# A nanobody against a carrier domain

The target is a carrier domain-containing protein from Pseudomonadota.

Target sequence: MTENKAIWQQTVALIEPFNKKAVPLTEETSFATGLEWDSLTVMDFVAAVEDEFDISISMNLQAEIETVGQLVAVIEKLVNEK

Starting nanobody, numbered sequentially along the chain: EVQLVESGGGLVQPGGSLTLSCAASGFTFSIAYMAWYRQAPGKKRELVAGILLPSLTDYADSVKGRFTISRDNAKNSVYLQMNSLRAEDTAVYYCAADVSPGSFSGEDADYWGQGTLVTVSS

A model of the two together, with the target as the first chain:
């Protein structure tokens, strides 16, 4: 519970500099359609996530993540596997 | 109300194949870690396979190369393709869902199905 909430809060904080339209963030918020990020923004953001959590998100996995909720679930799994 | 409904179990000869299905409802399926566990008589329940995303899967060593887990988020369903079945695969197979990713250790799932029996026998 505490770790899940912490990862959510950290992830949302990493989204904030890129959330120019101030879209409300939920687990179901899509990066492409909800936040309307282009591929370059996604790549910059993923690099920031990888640095923050000290994890590697493969290109196949990056392509499969569609929503903020999925990203948080991936981060938690990868962090717990280190 | 959360429901996990398994199907596809049955009797099969060694070397045969079966596909298990699990239909889910009552939670946000796309962010859940979905898994298959099994329990043979007299043994502890063990993780067989788990999936979060197509590239993020887990398999027990005993089933690697023989079993494949997959999911279809549009149908809220997870599948287990079981090939090259052996007698030691005989067990009740359970669909499980974990919506709290911090417990991916395989020791605790949030929701469980009723199970489907797979019997591998001559």
């Amino acid at each position: 519970m505490t770790e899940n909430k912490a990862i959510w809060q950290q992830t949302v904080a990493l989204i904030e500099p890129f959330n120019k339209k101030a879209v409300p963030l939920t687990e179901e918020t899509s990066f492409a359609t909800g936040l309307e990020w282009d591929s370059l923004t996604v790549m910059d953001f993923v690099a920031a996530v990888e640095d923050e959590f000290d994890i590697s998100i493969s290109m196949n996995l990056q392509a499969e993540i569609e929503t903020v909720g999925q990203l948080v679930a991936v981060i938690e799994k990868l962090v717990n596997e280190k | 109300e959360v429901q996990l409904v398994e199907s596809g179990g049955g009797l099969v000869q060694p070397g045969g194949s079966l596909t298990l299905s699990c239909a889910a409802s009552g939670f946000t399926f796309s962010i859940a870690y979905m898994a298959w566990y099994r329990q043979a008589p007299g043994k502890k329940r063990e993780l067989v396979a788990g999936i979060l995303l197509p590239s993020l899967t887990d398999y027990a060593d005993s089933v690697k190369g023989r079993f494949t887990i997959s999911r279809d988020n549009a149908k809220n369903s997870v599948y287990l393709q079981m090939n090259s079945l052996r007698a030691e695969d005989t067990a009740v197979y359970y669909c499980a869902a974990d919506v709290s990713p911090g417990s991916f250790s395989g020791e605790d799932a949030d929701y469980w199905g009723q199970g489907t029996l797979v019997t591998v026998s001559s």

All structures and binding outcomes here come from computation, not experiment.

## The CDR2 loop and its neighbours

The first mutant is I31L+S55I. Binder I31 rests against target G69 and Q70, while S55 hydrogen-bonds to target E64 through both backbone and side chain. The pair is predicted to hinder binding severely. No reliable pose emerges; losing the serine hydroxyl may matter, but either substitution could be responsible.

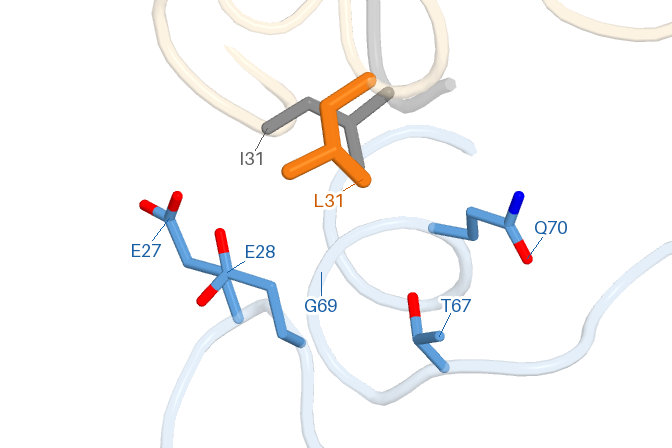
I31L near target G69 and Q70, with the old side chain gray, the new one orange and target residues blue. Each close-up shows one of several predicted models, with close polar atoms joined by dashes; some don't hold up in repeat predictions, and the text doesn't count them.

Next comes D58E+P101N. Binder D58 forms a salt bridge with target K77 but lies near the like-charged target E81; P101 touches target A73 and E76. Predicted engagement is comparable to that of the incumbent, the best design so far, which stays. E58 keeps the bridge without the close like charge, and N101 trades proline's packing for a backbone hydrogen bond to target N4. Gains and losses may cancel.

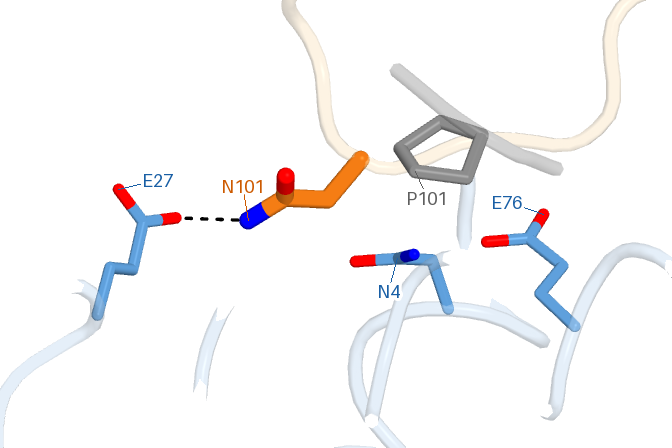
P101N near target N4 and E76, with the old binder laid onto the new pose.

In Y33D+L52Q, the original tyrosine lies against target K77 and the leucine against target A73 and V74. With these substitutions, binding would probably be badly compromised. The mutant cannot be placed with confidence, plausibly because polar groups replace two sources of nonpolar packing.

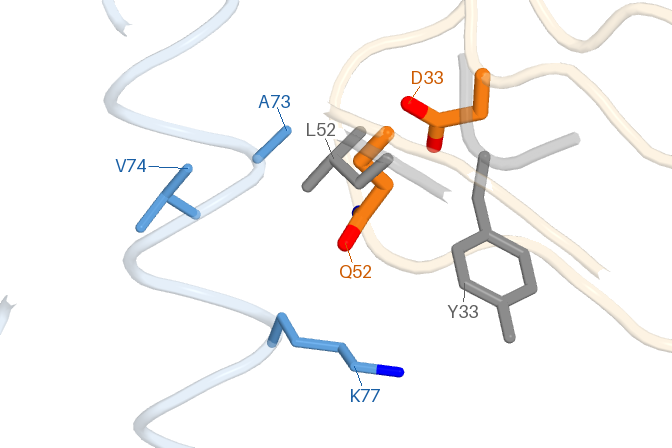
Y33D+L52Q beside target A73, V74 and K77.

Y33V+L53F changes the same tyrosine along with L53, which contacts target L61 and E64. This is expected to hinder binding greatly, and no dependable pose results. Valine may be too short to reach target K77, or phenylalanine may fit the leucine's site poorly.

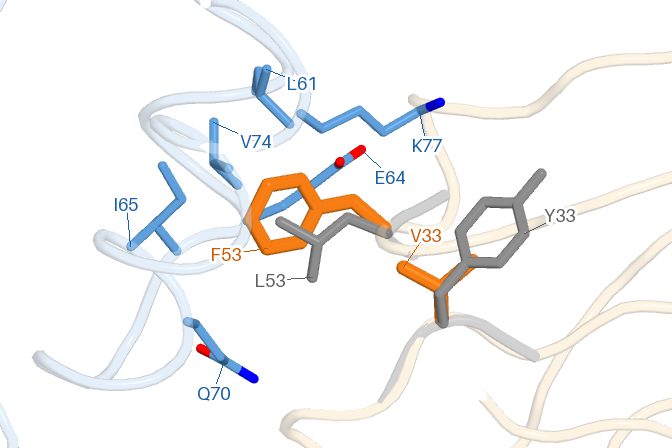
Y33V+L53F laid onto the earlier pose, near target L61, E64 and K77.

T28K+L53W replaces that leucine again, plus T28 in CDR1, which only grazes target E28. Modelled engagement falls far below the incumbent's. The pose is uncertain, but the bulky indole is a reasonable suspect, since it replaces the better-packed residue.

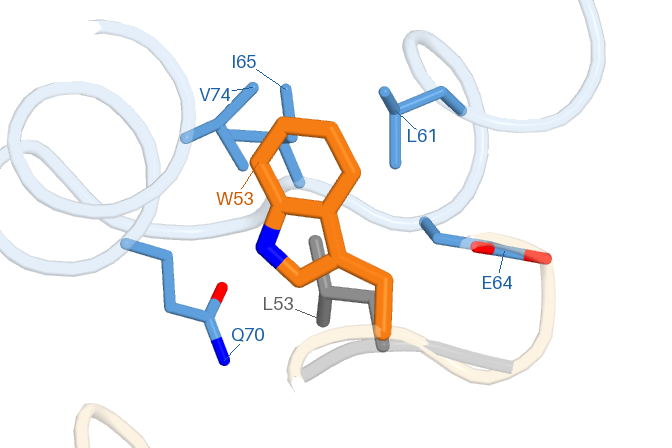
L53W laid onto the earlier pose, among target L61, E64, I65 and V74.

L53N+L56Y alters two leucines that share target L61; L56 also reaches target V74 and K77. Binding would probably suffer heavily. No convincing complex forms, suggesting that this largely aliphatic patch prefers leucine to a small amide or a large phenol.

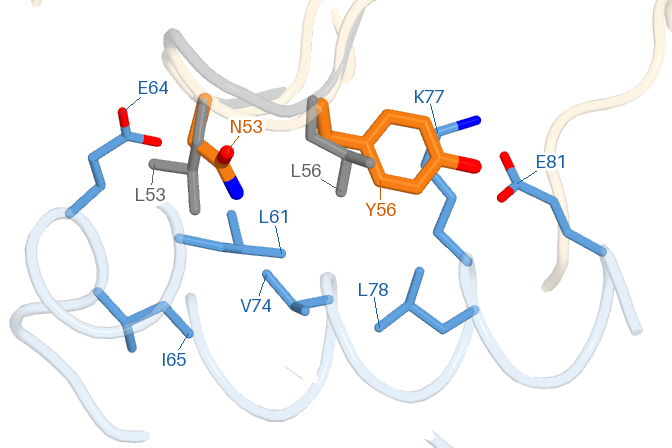
L53N+L56Y laid onto the earlier pose, near target L61, V74 and K77.

## The CDR3 and CDR1 flanks

S100M+D108R changes two CDR3 residues with no lasting target contact. The pair is predicted to help binding and joins the incumbent. The pose shifts: R108 forms a salt bridge with target E76, M100 brushes target N4 and V72, F104 meets target W8, and P101 leaves target E76. Reversing a charge near a glutamate makes chemical sense, but the credit cannot be divided.

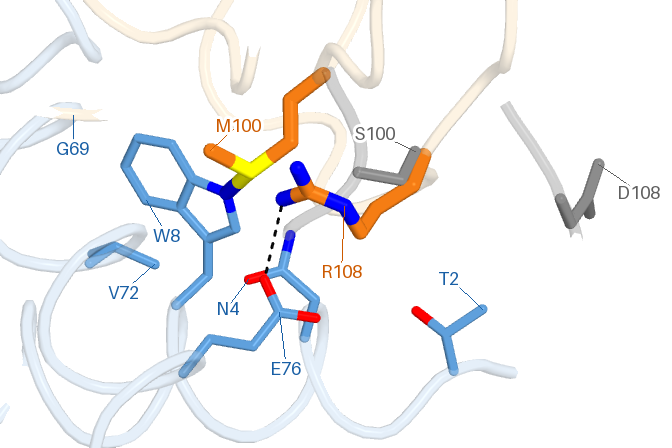
S100M+D108R near target N4, V72 and E76, with the old binder laid onto the new pose.

I31S shortens a side chain now touching target E27, G69 and Q70. Computed engagement improves, and the substitution is kept. S31 still contacts target G69 and Q70, while T28 gains packing against target E27 and F104 loses target W8. A small polar residue may let CDR1 settle better beside the acidic target loop.

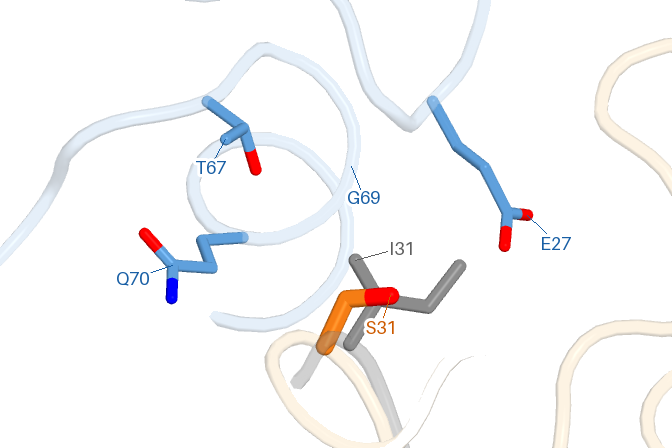
I31S beside target E27, G69 and Q70.

In M100Q+F104Q, the outgoing methionine rests on target N4 and the phenylalanine skims target K5. Binding would probably be greatly weakened. No trustworthy pose remains. Such light contacts do not explain the loss, though CDR3 may need some hydrophobic character.

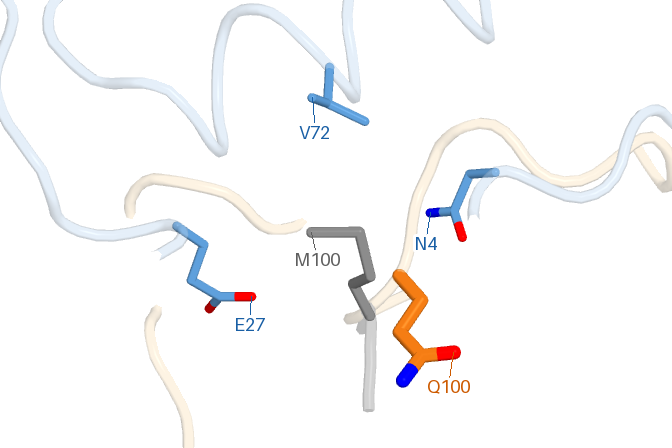
M100Q laid onto the earlier pose, near target N4, E27 and V72.

## Contacts across the three loops

L53N+M100Q puts amides in place of the leucine on target L61 and E64 and the methionine on target N4. It is predicted to hinder binding sharply, leaving no clear pose. Both substitutions have appeared in other poor mutants, so either loss of a nonpolar side chain could contribute.

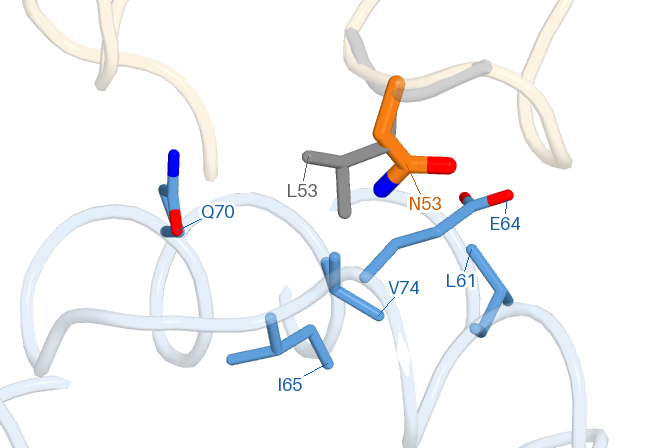
L53N laid onto the earlier pose, near target L61, E64 and I65.

T28R+S55V removes two hydroxyls: T28 hydrogen-bonds to target E27 and E28, and S55 to target E64. Predicted engagement is reduced. R28 makes a salt bridge with target E27, and V55 keeps the backbone bond while touching target N60, L61 and E64, but L53 loses target L61. The new contacts apparently do not repay those lost.

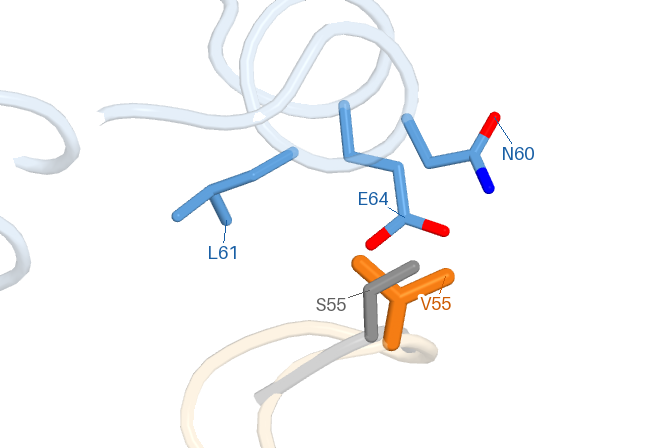
S55V beside target N60, L61 and E64.

F104L replaces the ring that skims target K5. Binding would probably be unchanged, and F104 stays. L104 and M100 both reach target W8, and R108 reaches target N4, yet these extra contacts bring no evident benefit. The position seems to tolerate either hydrophobic residue.

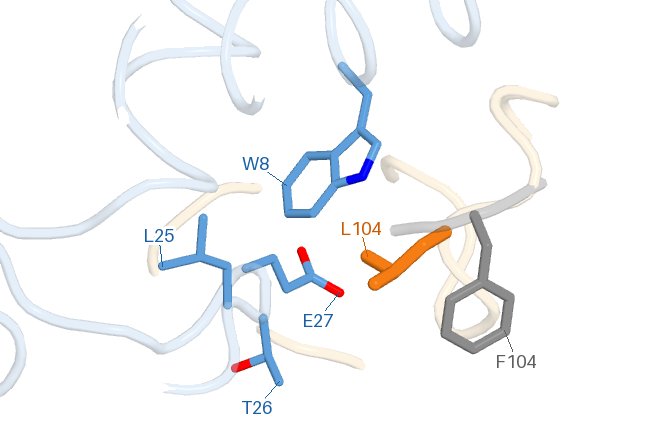
F104L near target W8, L25 and E27.

S105G+R108Y changes a serine in faint contact with target K5 and the arginine paired with target E76. The mutant is modelled as binding-neutral and is not kept. In a shifted pose, neither new residue holds a target contact, M100 leaves target N4, and S103 stops packing against target W8. The contacts do not explain this tolerance, but the salt bridge appears dispensable.

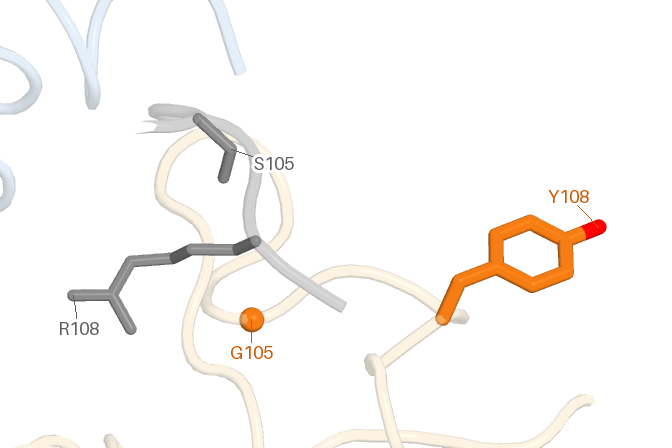
S105G+R108Y, with the old binder laid onto the new pose and no target residue close enough to draw.

S31E+L53F alters the serine on target G69 and Q70 and the leucine on target L61 and E64. Computed engagement drops steeply, with no credible pose. Glutamate could be repelled by target E27, though L53F has already accompanied a similar collapse.

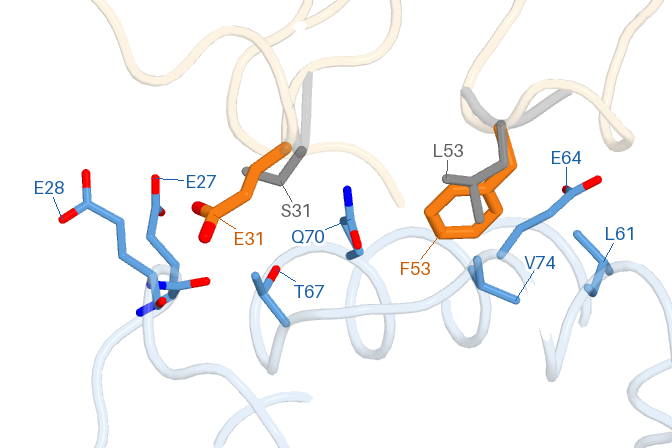
S31E+L53F laid onto the earlier pose, near target E27, L61, E64 and Q70.

In S30L+M100H, the original serine makes a backbone hydrogen bond to target Q70, and the methionine contacts target N4. Binding would probably be compromised. The pose moves, leaving L30 just grazing target Q70 and H100 grazing target E76. T28 loses its bond to target E28, S103 its packing on target W8, and R108 its salt bridge, so the cost may be spread across both loops.

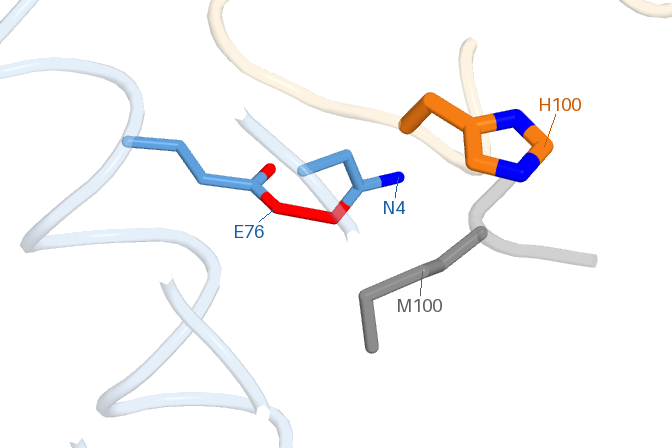
M100H near target N4 and E76, with the old binder laid onto the new pose.

## Polar positions in CDR2

S55K+D58K replaces the serine bonded to target E64 and the aspartate paired with target K77. It is expected to hinder binding strongly. K55 touches target N60 and E64 and keeps the backbone bond, but forms no salt bridge; K58 finds no steady partner. L53 gains target Q70, while L56 loses target L61 and M100 loses target N4. Giving up two specific polar interactions is a likely cause.

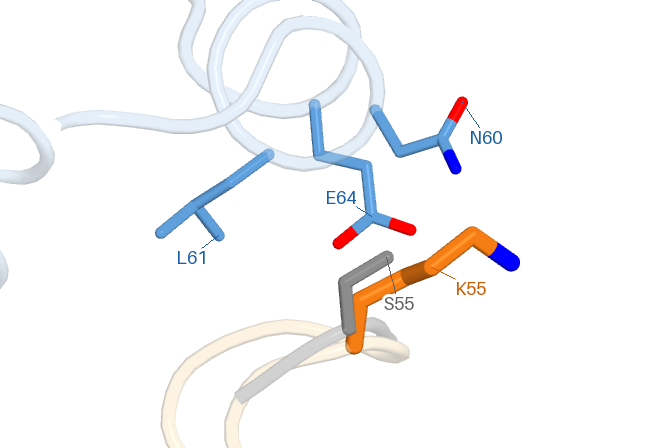
S55K beside target N60, L61 and E64.

L53R+S55R changes two residues contacting target E64, with the leucine also on target L61. Predicted engagement is far below the incumbent's, and the pose is unresolved. A nearby glutamate presumably cannot compensate for crowding two long, charged side chains against a nonpolar patch.

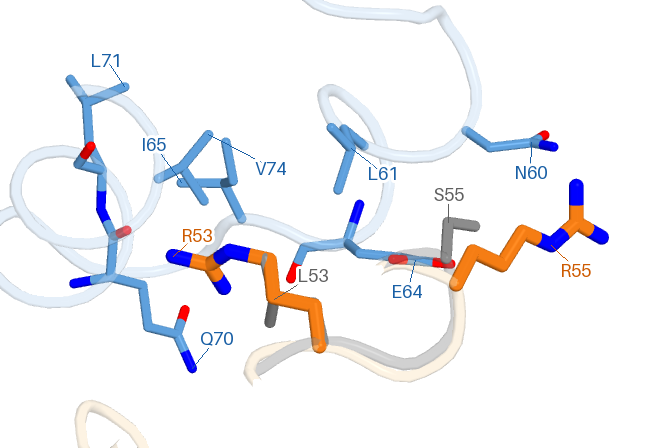
L53R+S55R laid onto the earlier pose, near target L61, E64, I65 and V74.

## The CDR3 tip

In P101V+S103L, the proline now has no stable target contact, while the serine touches target W8 and makes a backbone hydrogen bond to it. Binding would probably be improved, and both substitutions are kept. L103 lies against target W8 and E27, while V101 holds no contact. F104 gains target Q9, L53 gains target I65, and M100 loses target N4. Leucine against an indole is a plausible reason, though removing proline may also reshape the loop.

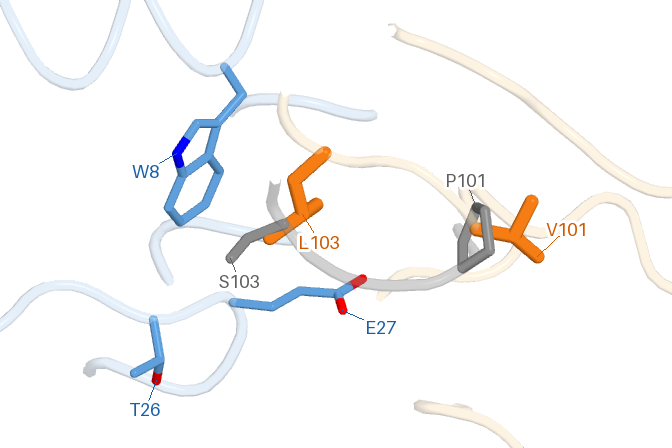
P101V+S103L near target W8, T26 and E27.

## The whole interface

The best design carries I31S+S100M+P101V+S103L+D108R and is predicted to bind far better than the start.

Final sequence: EVQLVESGGGLVQPGGSLTLSCAASGFTFSSAYMAWYRQAPGKKRELVAGILLPSLTDYADSVKGRFTISRDNAKNSVYLQMNSLRAEDTAVYYCAADVMVGLFSGERADYWGQGTLVTVSS

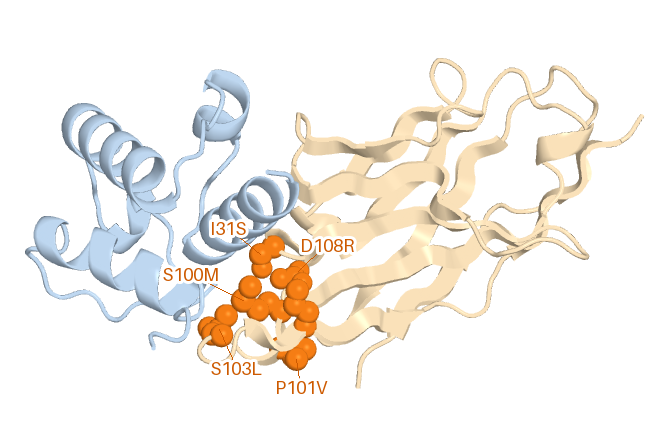
The final complex, with the target pale blue, the binder pale orange and side chains that differ from the start as orange spheres.

The predictions favor an aliphatic core in CDR2: L52 on target A73 and V74, L53 on target L61, E64 and I65, and L56 on target L61 and K77. Beside it, they favor S55 hydrogen-bonding to target E64 and an acidic residue at binder position 58 facing target K77. Every mutant altering L53 or S55 fares worse, although each carries a second substitution.

In CDR1, the preference is for small polar residues: T28 bonding to target E27 and E28, S30 to target Q70 through a backbone bond, and S31, in the final complex, to target E27. I31S is the only predicted gain traced to a single substitution. In CDR3, hydrophobic residues are favored, with M100 on target V72 and L103 and F104 on target W8. R108 complements target E76 but seems replaceable.

The predictions argue against aromatic or polar replacements for the CDR2 leucines, larger residues at binder position 55, and polar replacements for M100. Y33 is also best left alone, though it lacks a final contact. All these warnings rest on paired substitutions. Adding positive charge simply because a target glutamate is near is disfavored when it costs existing packing or hydrogen bonds.